# Nanobody substitutions against a Methanospirillum protein adenylyltransferase

Target sequence: MNRVDTCDEIRDIINLHRKNLQKKYHITRIGIFGSAARNDLKDTSDIDILVEFDQSVGFFLMSHLQNEMRLLLGRDVDLTTPGALHPLLRSSIMEDIVYV

Starting nanobody: QVQLVESGGALVQPGGSLRLSCAASGFTVSTYGMRWYRQAPGKEREWVAYIFSRKDRQSYEDSVKGRFTISRDDARNTVYLQMNSLKPEDTAVYYCAKPDNDRRYPPEYSWGQGTQVTVSS

Backbone model:
Amino acid sequence: MNRVDTCDEIRDIINLHRKNLQKKYHITRIGIFGSAARNDLKDTSDIDILVEFDQSVGFFLMSHLQNEMRLLLGRDVDLTTPGALHPLLRSSIMEDIVYV
Amino acid sequence: QVQLVESGGALVQPGGSLRLSCAASGFTVSTYGMRWYRQAPGKEREWVAYIFSRKDRQSYEDSVKGRFTISRDDARNTVYLQMNSLKPEDTAVYYCAKPDNDRRYPPEYSWGQGTQVTVSS
């Protein structure tokens, strides 16, 4: 699996698989934030991804989605949702987010 | 004006090979993650191969891995798809695509008109 190194590469790979991911995991929106969104990934950097769903999803589905994205992107992925963001960090994260 | 012109599609026997070309104008192919898609009769369009911008790195859909190779020639502003060991299930119209990097959601692509590949005995 080829490792992604830039925000545009992350967007491209996710969108190549978008239809399958949305169908399988009930996703409505995907955003990239943190160092990935700033094009500041180092060799060991994780990719911070925010996902929104059209229905309630459990830990098991979230864990599977995180692992599938890791395999597609060639880097560890930290998935979160809008409701799981710490309130003090939410506005700064949402200002930097790059939707895919 | 962005244009993508696919060519090289043909009728070929199983096990055969074809090389598709995507001649691009209005943009520089090396600055985008260029991709090939295909659409078989009665099916949705699916991606096949992807080449990273500014790198010699590629990604492939599982069913074509090891048989297809995407490449580009920056001097000719052209993307290629080398298809080997062709199977009847590879029969489809093949499209070259450029992402529109405008950061809109959902993302949009510029497409060519496609080239028909038919694999039958």

The site on the adenylyltransferase centred on a helix carrying acidic Asp8, Glu9 and Asp12 beside hydrophobic Ile13 and Leu16, flanked by loops near both chain ends. The nanobody met it with its three CDRs and with framework residues Glu44 and Trp47. Numbering runs sequentially along each chain, without an antibody scheme.

All structures and binding outcomes here were computed, and none was measured. Each design was made from, and compared with, the best one so far, called the incumbent.

## 1. Tyr50His

Tyr50 in CDR2 hydrogen-bonded to target Asp12 and lay against Asp12, Ile13 and Leu16. Compared with the incumbent, Tyr50His produced far looser predicted binding. No reliable pose emerged, but the smaller, more polar ring was probably a poor match for the hydrophobic patch.

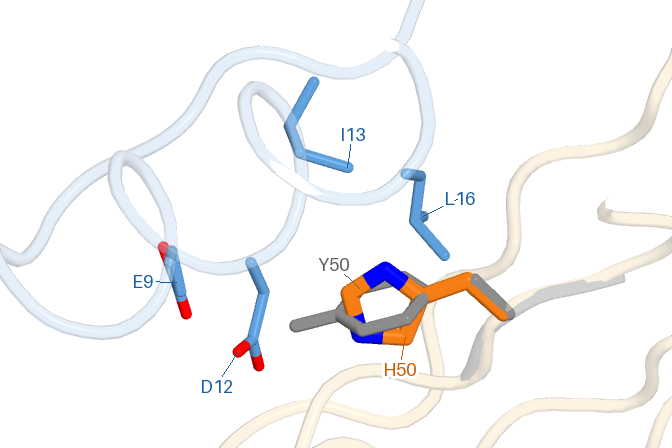
Tyr50His laid onto the earlier pose, with the old side chain gray, the new one orange, and target Glu9, Asp12, Ile13 and Leu16 blue. The close-ups each come from a single predicted structure, whose polar contacts are dashed; the text counts only contacts that most of the models share.

## 2. Asn101Asp

Asn101 in CDR3 had no consistent contact with the target. With Asn101Asp, the complex was predicted to form more readily, and this design became the incumbent. The aspartate found no steady partner either, so the contacts did not explain the gain.

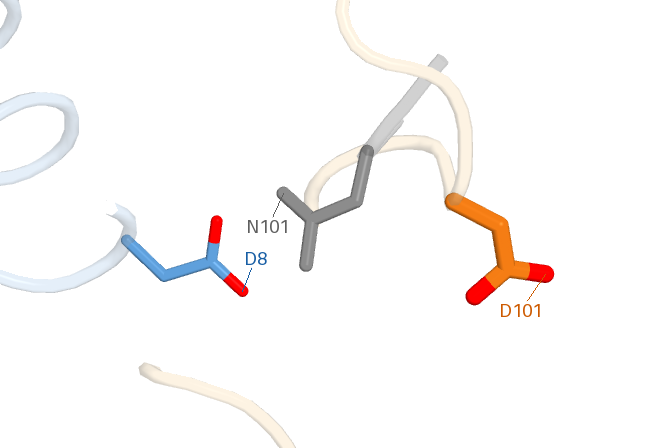
Asn101Asp with target Asp8.

## 3. Arg57Gln

In the incumbent, Arg57 in CDR2 hydrogen-bonded to the backbone of target Met1. Once the binder acquired Arg57Gln, the modelled complex was more stable, and the substitution was carried forward. Glutamine kept that bond and settled against target Asn2, while binder Lys55 gained a hydrogen bond to the backbone of target Arg3. The shorter, neutral side chain may have let CDR2 fit the target's N-terminus more closely.

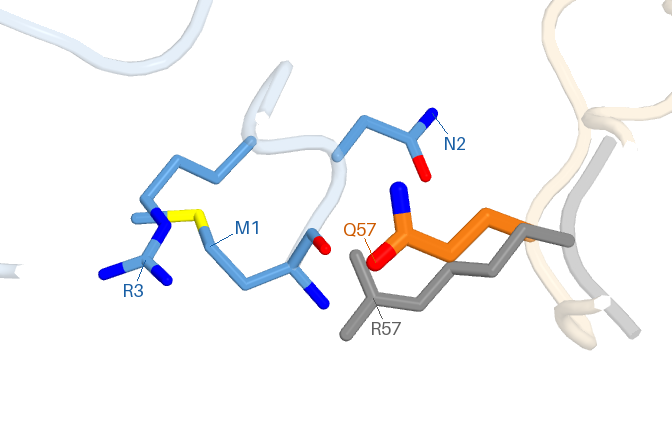
Arg57Gln with target Met1, Asn2 and Arg3.

## 4. Phe52His and Pro107Leu

Phe52 in CDR2 rested on target Glu9 and Ile13, and Pro107 in CDR3 on target Asn15. The model said that Phe52His with Pro107Leu greatly weakened the interface. The binder could not be placed with confidence. Lost hydrophobic packing or a less rigid CDR3 could have been responsible, but the effects were not separable.

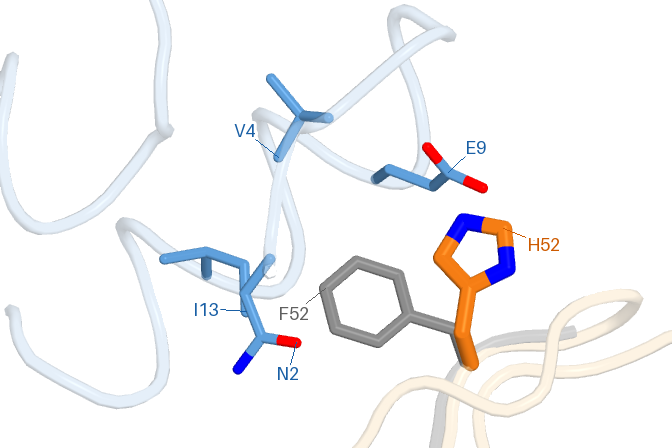
Phe52His laid onto the earlier pose, with target Asn2, Val4, Glu9 and Ile13.

## 5. Gly33Asn

Gly33 in CDR1 only grazed target Asp12. Under Gly33Asn, predicted affinity went down. The asparagine did hydrogen-bond to Asp12, but that bond may not have repaid the cost of fitting and desolvating a side chain so close to the helix.

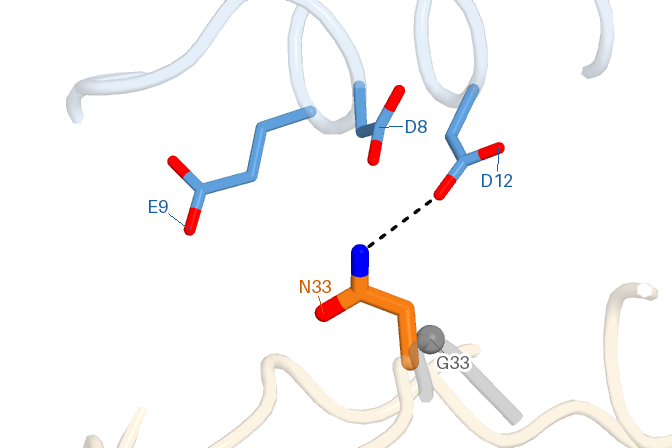
Gly33Asn with target Asp8, Glu9 and Asp12.

## 6. Arg104Trp

Arg104 in CDR3 hydrogen-bonded through its backbone to target Arg11. Arg104Trp produced looser computed binding than the incumbent. Tryptophan merely brushed Arg11, and binder Arg103 now sat near that same positive residue. The bulky ring may have shifted the loop, trading a hydrogen bond for charge repulsion.

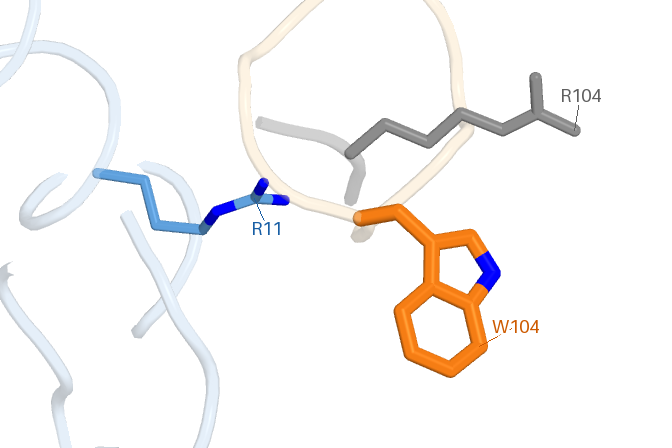
Arg104Trp with target Arg11.

## 7. Ser59Thr and Asp101Asn

Ser59 in CDR2 lightly touched target Asn2, Ile13 and His17, while binder Asp101 had no steady partner. With Ser59Thr and the reversion Asp101Asn, the complex was expected to form more readily, and both passed into the new incumbent.

Thr59 skimmed target Asn2, Ile13 and Leu16. Asn101 lay against target Asp8 and hydrogen-bonded to it, and binder Tyr105 gained packing with target Tyr99. Threonine's methyl group may have suited the hydrophobic patch. An amide could also suit Asp8, though asparagine had fared worse than aspartate in design 2, so any benefit presumably depended on its surroundings. Neither substitution could be credited alone.

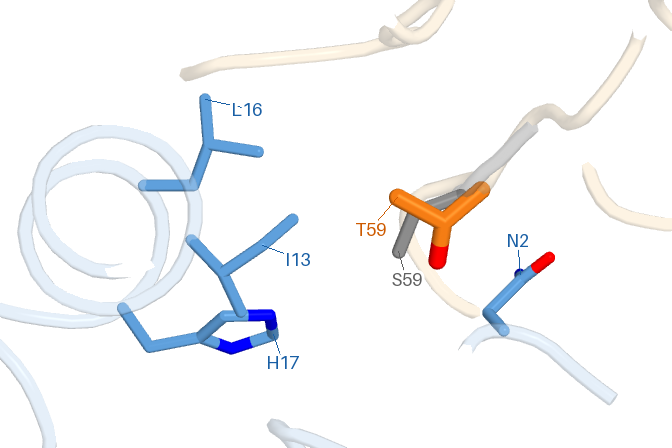
Ser59Thr with target Asn2, Ile13, Leu16 and His17.

## 8. Thr59Tyr

Binder Thr59 made only glancing contact with target Asn2, Ile13 and Leu16. With Thr59Tyr in place, the modelled complex was far less stable. Tyrosine pressed against Ile13, but the other light contacts disappeared, suggesting that the space suited a small side chain better than a ring.

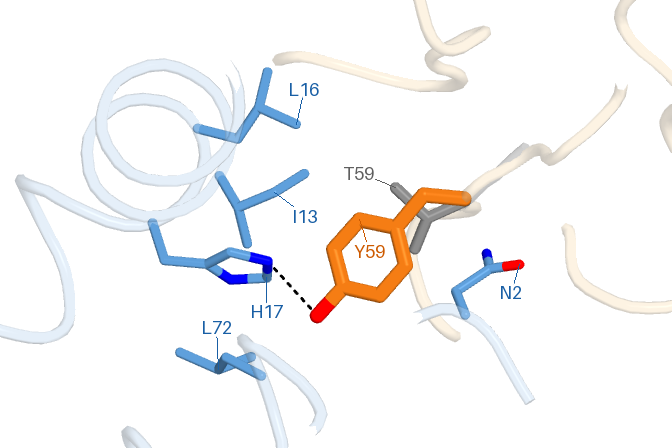
Thr59Tyr with target Asn2, Ile13, Leu16, His17 and Leu72.

## 9. Tyr105Ile

Tyr105 in CDR3 hydrogen-bonded to target Arg18 and leaned on Tyr99 and Val100. According to the model, Tyr105Ile left the interface about as strong as before, and the incumbent stayed. Isoleucine kept the packing without the bond. Binder Asn101 also lost its packing with target Asp8, and binder Arg104 its backbone bond to target Arg11. Hydrophobic contact therefore seemed to be the main job of position 105.

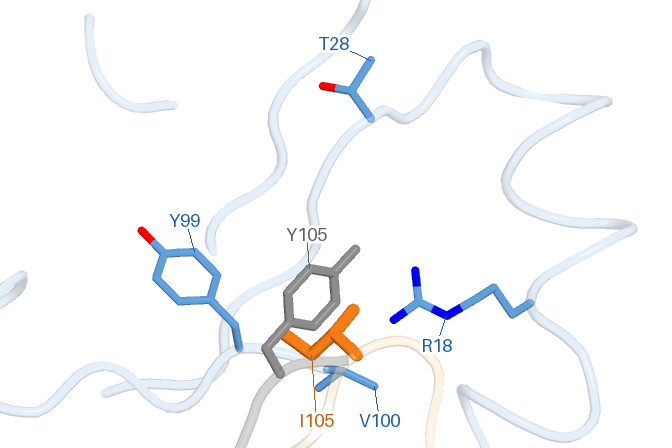
Tyr105Ile with target Arg18, Thr28, Tyr99 and Val100.

## 10. Gly33His

Binder Gly33 sat just within reach of target Asp12. Under Gly33His, computed affinity fell sharply. Histidine lay against target Glu9, while CDR3 lost the packing of Asn101 with target Asp8, that of Arg103 with target Val98, and the Arg104 backbone bond to target Arg11. Together with design 5, this suggested that side chains here crowded the interface, the larger one more severely.

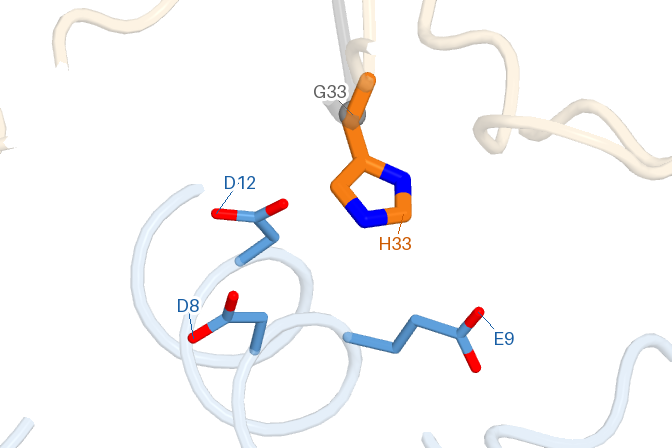
Gly33His with target Asp8, Glu9 and Asp12.

## 11. Phe52Tyr and Thr59Pro

Binder Phe52 covered target Asn2, Glu9 and Ile13, and binder Thr59 brushed Asn2, Ile13 and Leu16. Against the incumbent, Phe52Tyr with Thr59Pro produced much looser predicted binding.

Tyrosine kept the ring's partners, and proline still grazed Asn2 and Ile13. However, binder Gln58 lost its backbone hydrogen bond to target Asn2, and binder Asn101 and Tyr105 lost their packing with target Asp8 and Tyr99, respectively. Proline may have distorted the neighbouring backbone, or the added hydroxyl may have fitted poorly; neither was tested alone.

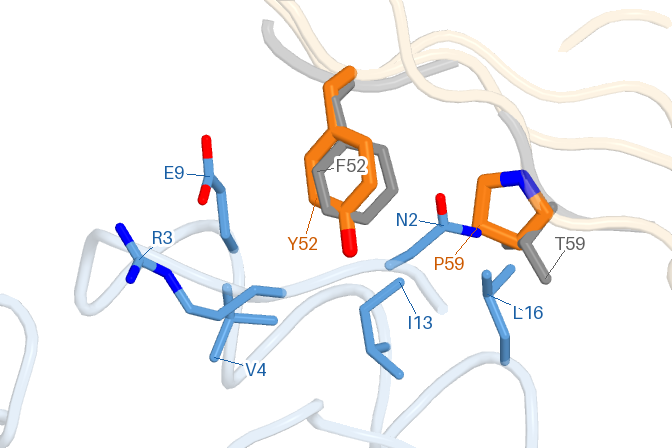
Phe52Tyr and Thr59Pro with target Asn2, Arg3, Val4, Glu9, Ile13 and Leu16.

## 12. Tyr50Phe

Binder Tyr50 still hydrogen-bonded to target Asp12 and lay across Asp12, Ile13 and Leu16. After Tyr50Phe, the complex was predicted to form less readily. The ring packing survived, but the bond went with the hydroxyl. Binder Asn101 also lost its packing with target Asp8, and binder Tyr105 its bond to target Arg18. Alongside the larger loss with histidine, this implied that both the hydroxyl and the hydrophobic ring contributed.

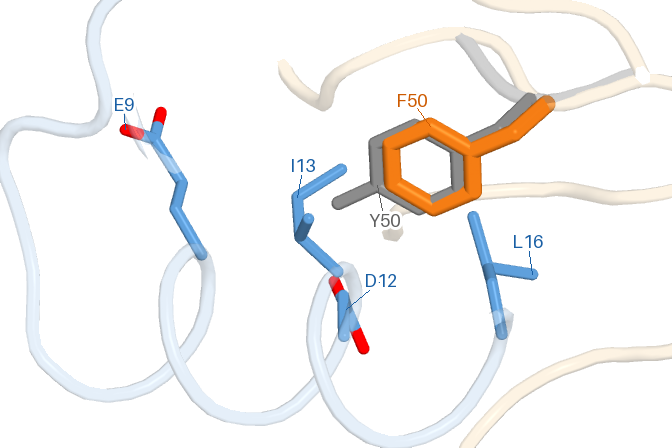
Tyr50Phe with target Glu9, Asp12, Ile13 and Leu16.

## 13. Lys55Ser

Lys55 in CDR2 formed salt bridges with target Asp5 and Glu9 and a hydrogen bond to the Arg3 backbone. Once the binder acquired Lys55Ser, the computed complex was less stable. Serine made no lasting contact, and binder Asn101 lost its packing with target Asp8. The acidic patch probably called for lysine's reach and positive charge.

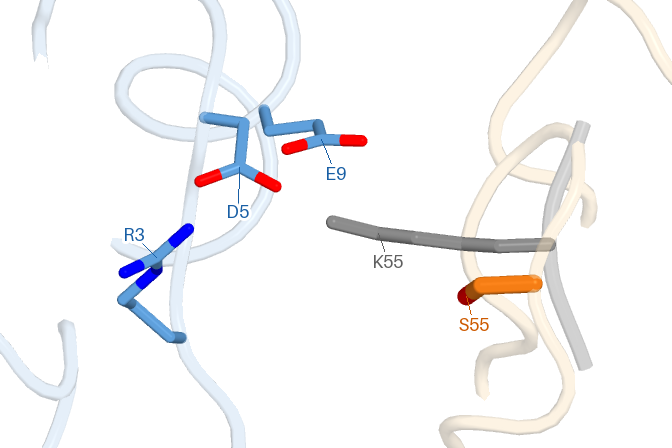
Lys55Ser with target Arg3, Asp5 and Glu9.

## 14. Phe52Met

Binder Phe52 sat against target Asn2, Glu9 and Ile13. The model said that Phe52Met severely weakened the interface. Methionine retained only the Ile13 contact. A flexible hydrophobic chain apparently could not replace the broad, flat face of the ring.

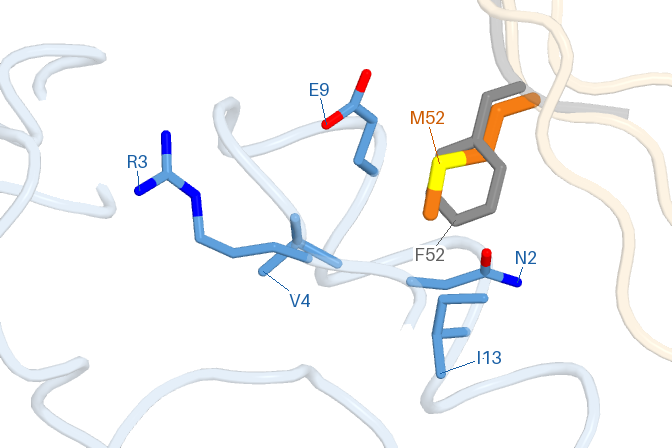
Phe52Met with target Asn2, Arg3, Val4, Glu9 and Ile13.

## 15. Phe52Arg

The target partners of binder Phe52 ranged from polar Asn2 and acidic Glu9 to hydrophobic Ile13. Under Phe52Arg, predicted affinity dropped steeply. No dependable pose was found. Although arginine could in principle pair with Glu9, burying a charge against Ile13 and giving up the ring probably cost more.

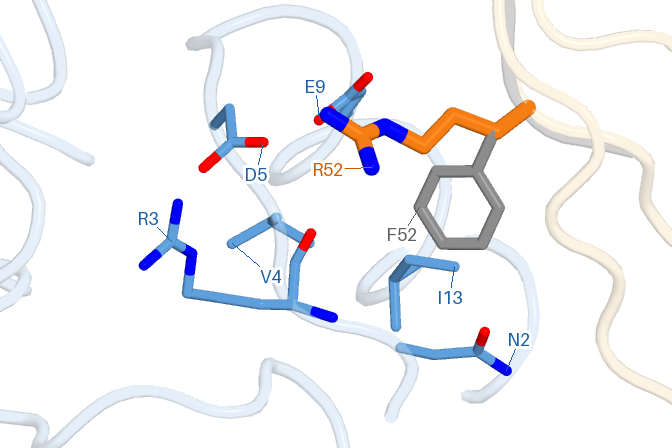
Phe52Arg laid onto the earlier pose, with target Asn2, Arg3, Val4, Asp5, Glu9 and Ile13.

## 16. Ser53Asn

Ser53 in CDR2 made marginal contact with target Glu9. Ser53Asn produced looser modelled binding than the incumbent. Asparagine touched Glu9 just as lightly, and binder Asn101 lost its packing with target Asp8. That packing had also vanished without penalty in design 9, so the contacts gave no clear explanation.

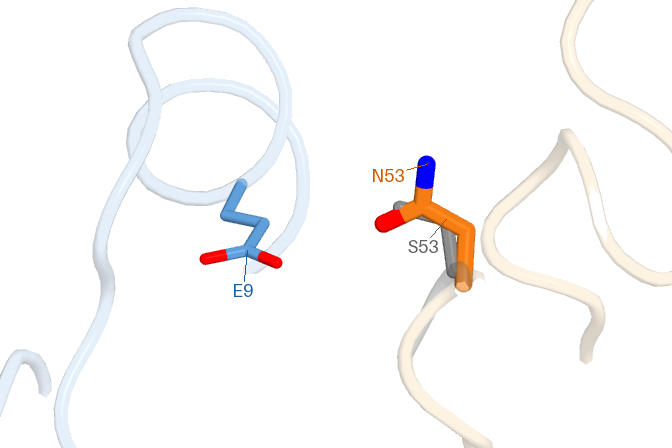
Ser53Asn with target Glu9.

## The best design and what the target favored

Design 7 was the best overall, with a confidently modelled interface and far better predicted binding than the start. It carried Arg57Gln and Ser59Thr, with position 101 back at asparagine.

Final nanobody: QVQLVESGGALVQPGGSLRLSCAASGFTVSTYGMRWYRQAPGKEREWVAYIFSRKDQQTYEDSVKGRFTISRDDARNTVYLQMNSLKPEDTAVYYCAKPDNDRRYPPEYSWGQGTQVTVSS

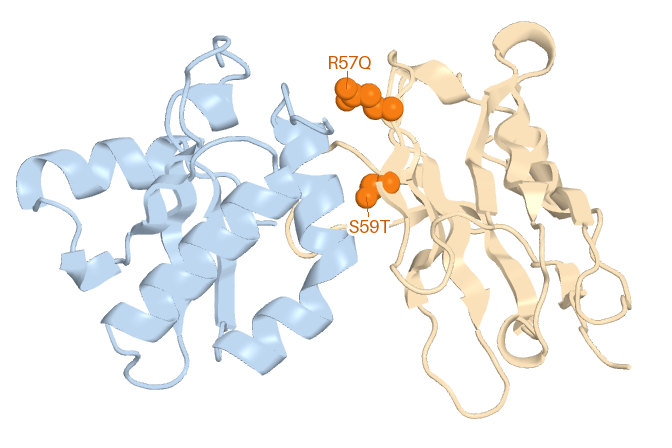
The whole final complex, with the target pale blue, the binder pale orange, and the side chains that differ from the start as orange spheres.

The predictions favored a binder anchored through CDR2. Position 50 called for tyrosine, bonding to target Asp12 while covering Ile13 and Leu16. Position 52 called for phenylalanine across target Asn2, Glu9 and Ile13, and position 55 for a long, positive side chain reaching target Asp5 and Glu9. Around this core, binder Arg35 and Glu44 formed salt bridges with target Asp12 and Lys19, respectively, and binder Trp47 lay on target Leu16 and His17, though these positions were never varied.

Elsewhere in the binder, the predictions preferred glutamine at 57 and small residues close to the helix: glycine at 33, serine at 53 and threonine at 59, the last in combination with Asn101. Position 105 accepted either tyrosine or isoleucine against the target's C-terminus. The predictions argued against adding bulk at 33, 53 or 59, placing tryptophan at 104, and removing the hydroxyl of Tyr50, the ring of Phe52 or the charged side chain of Lys55.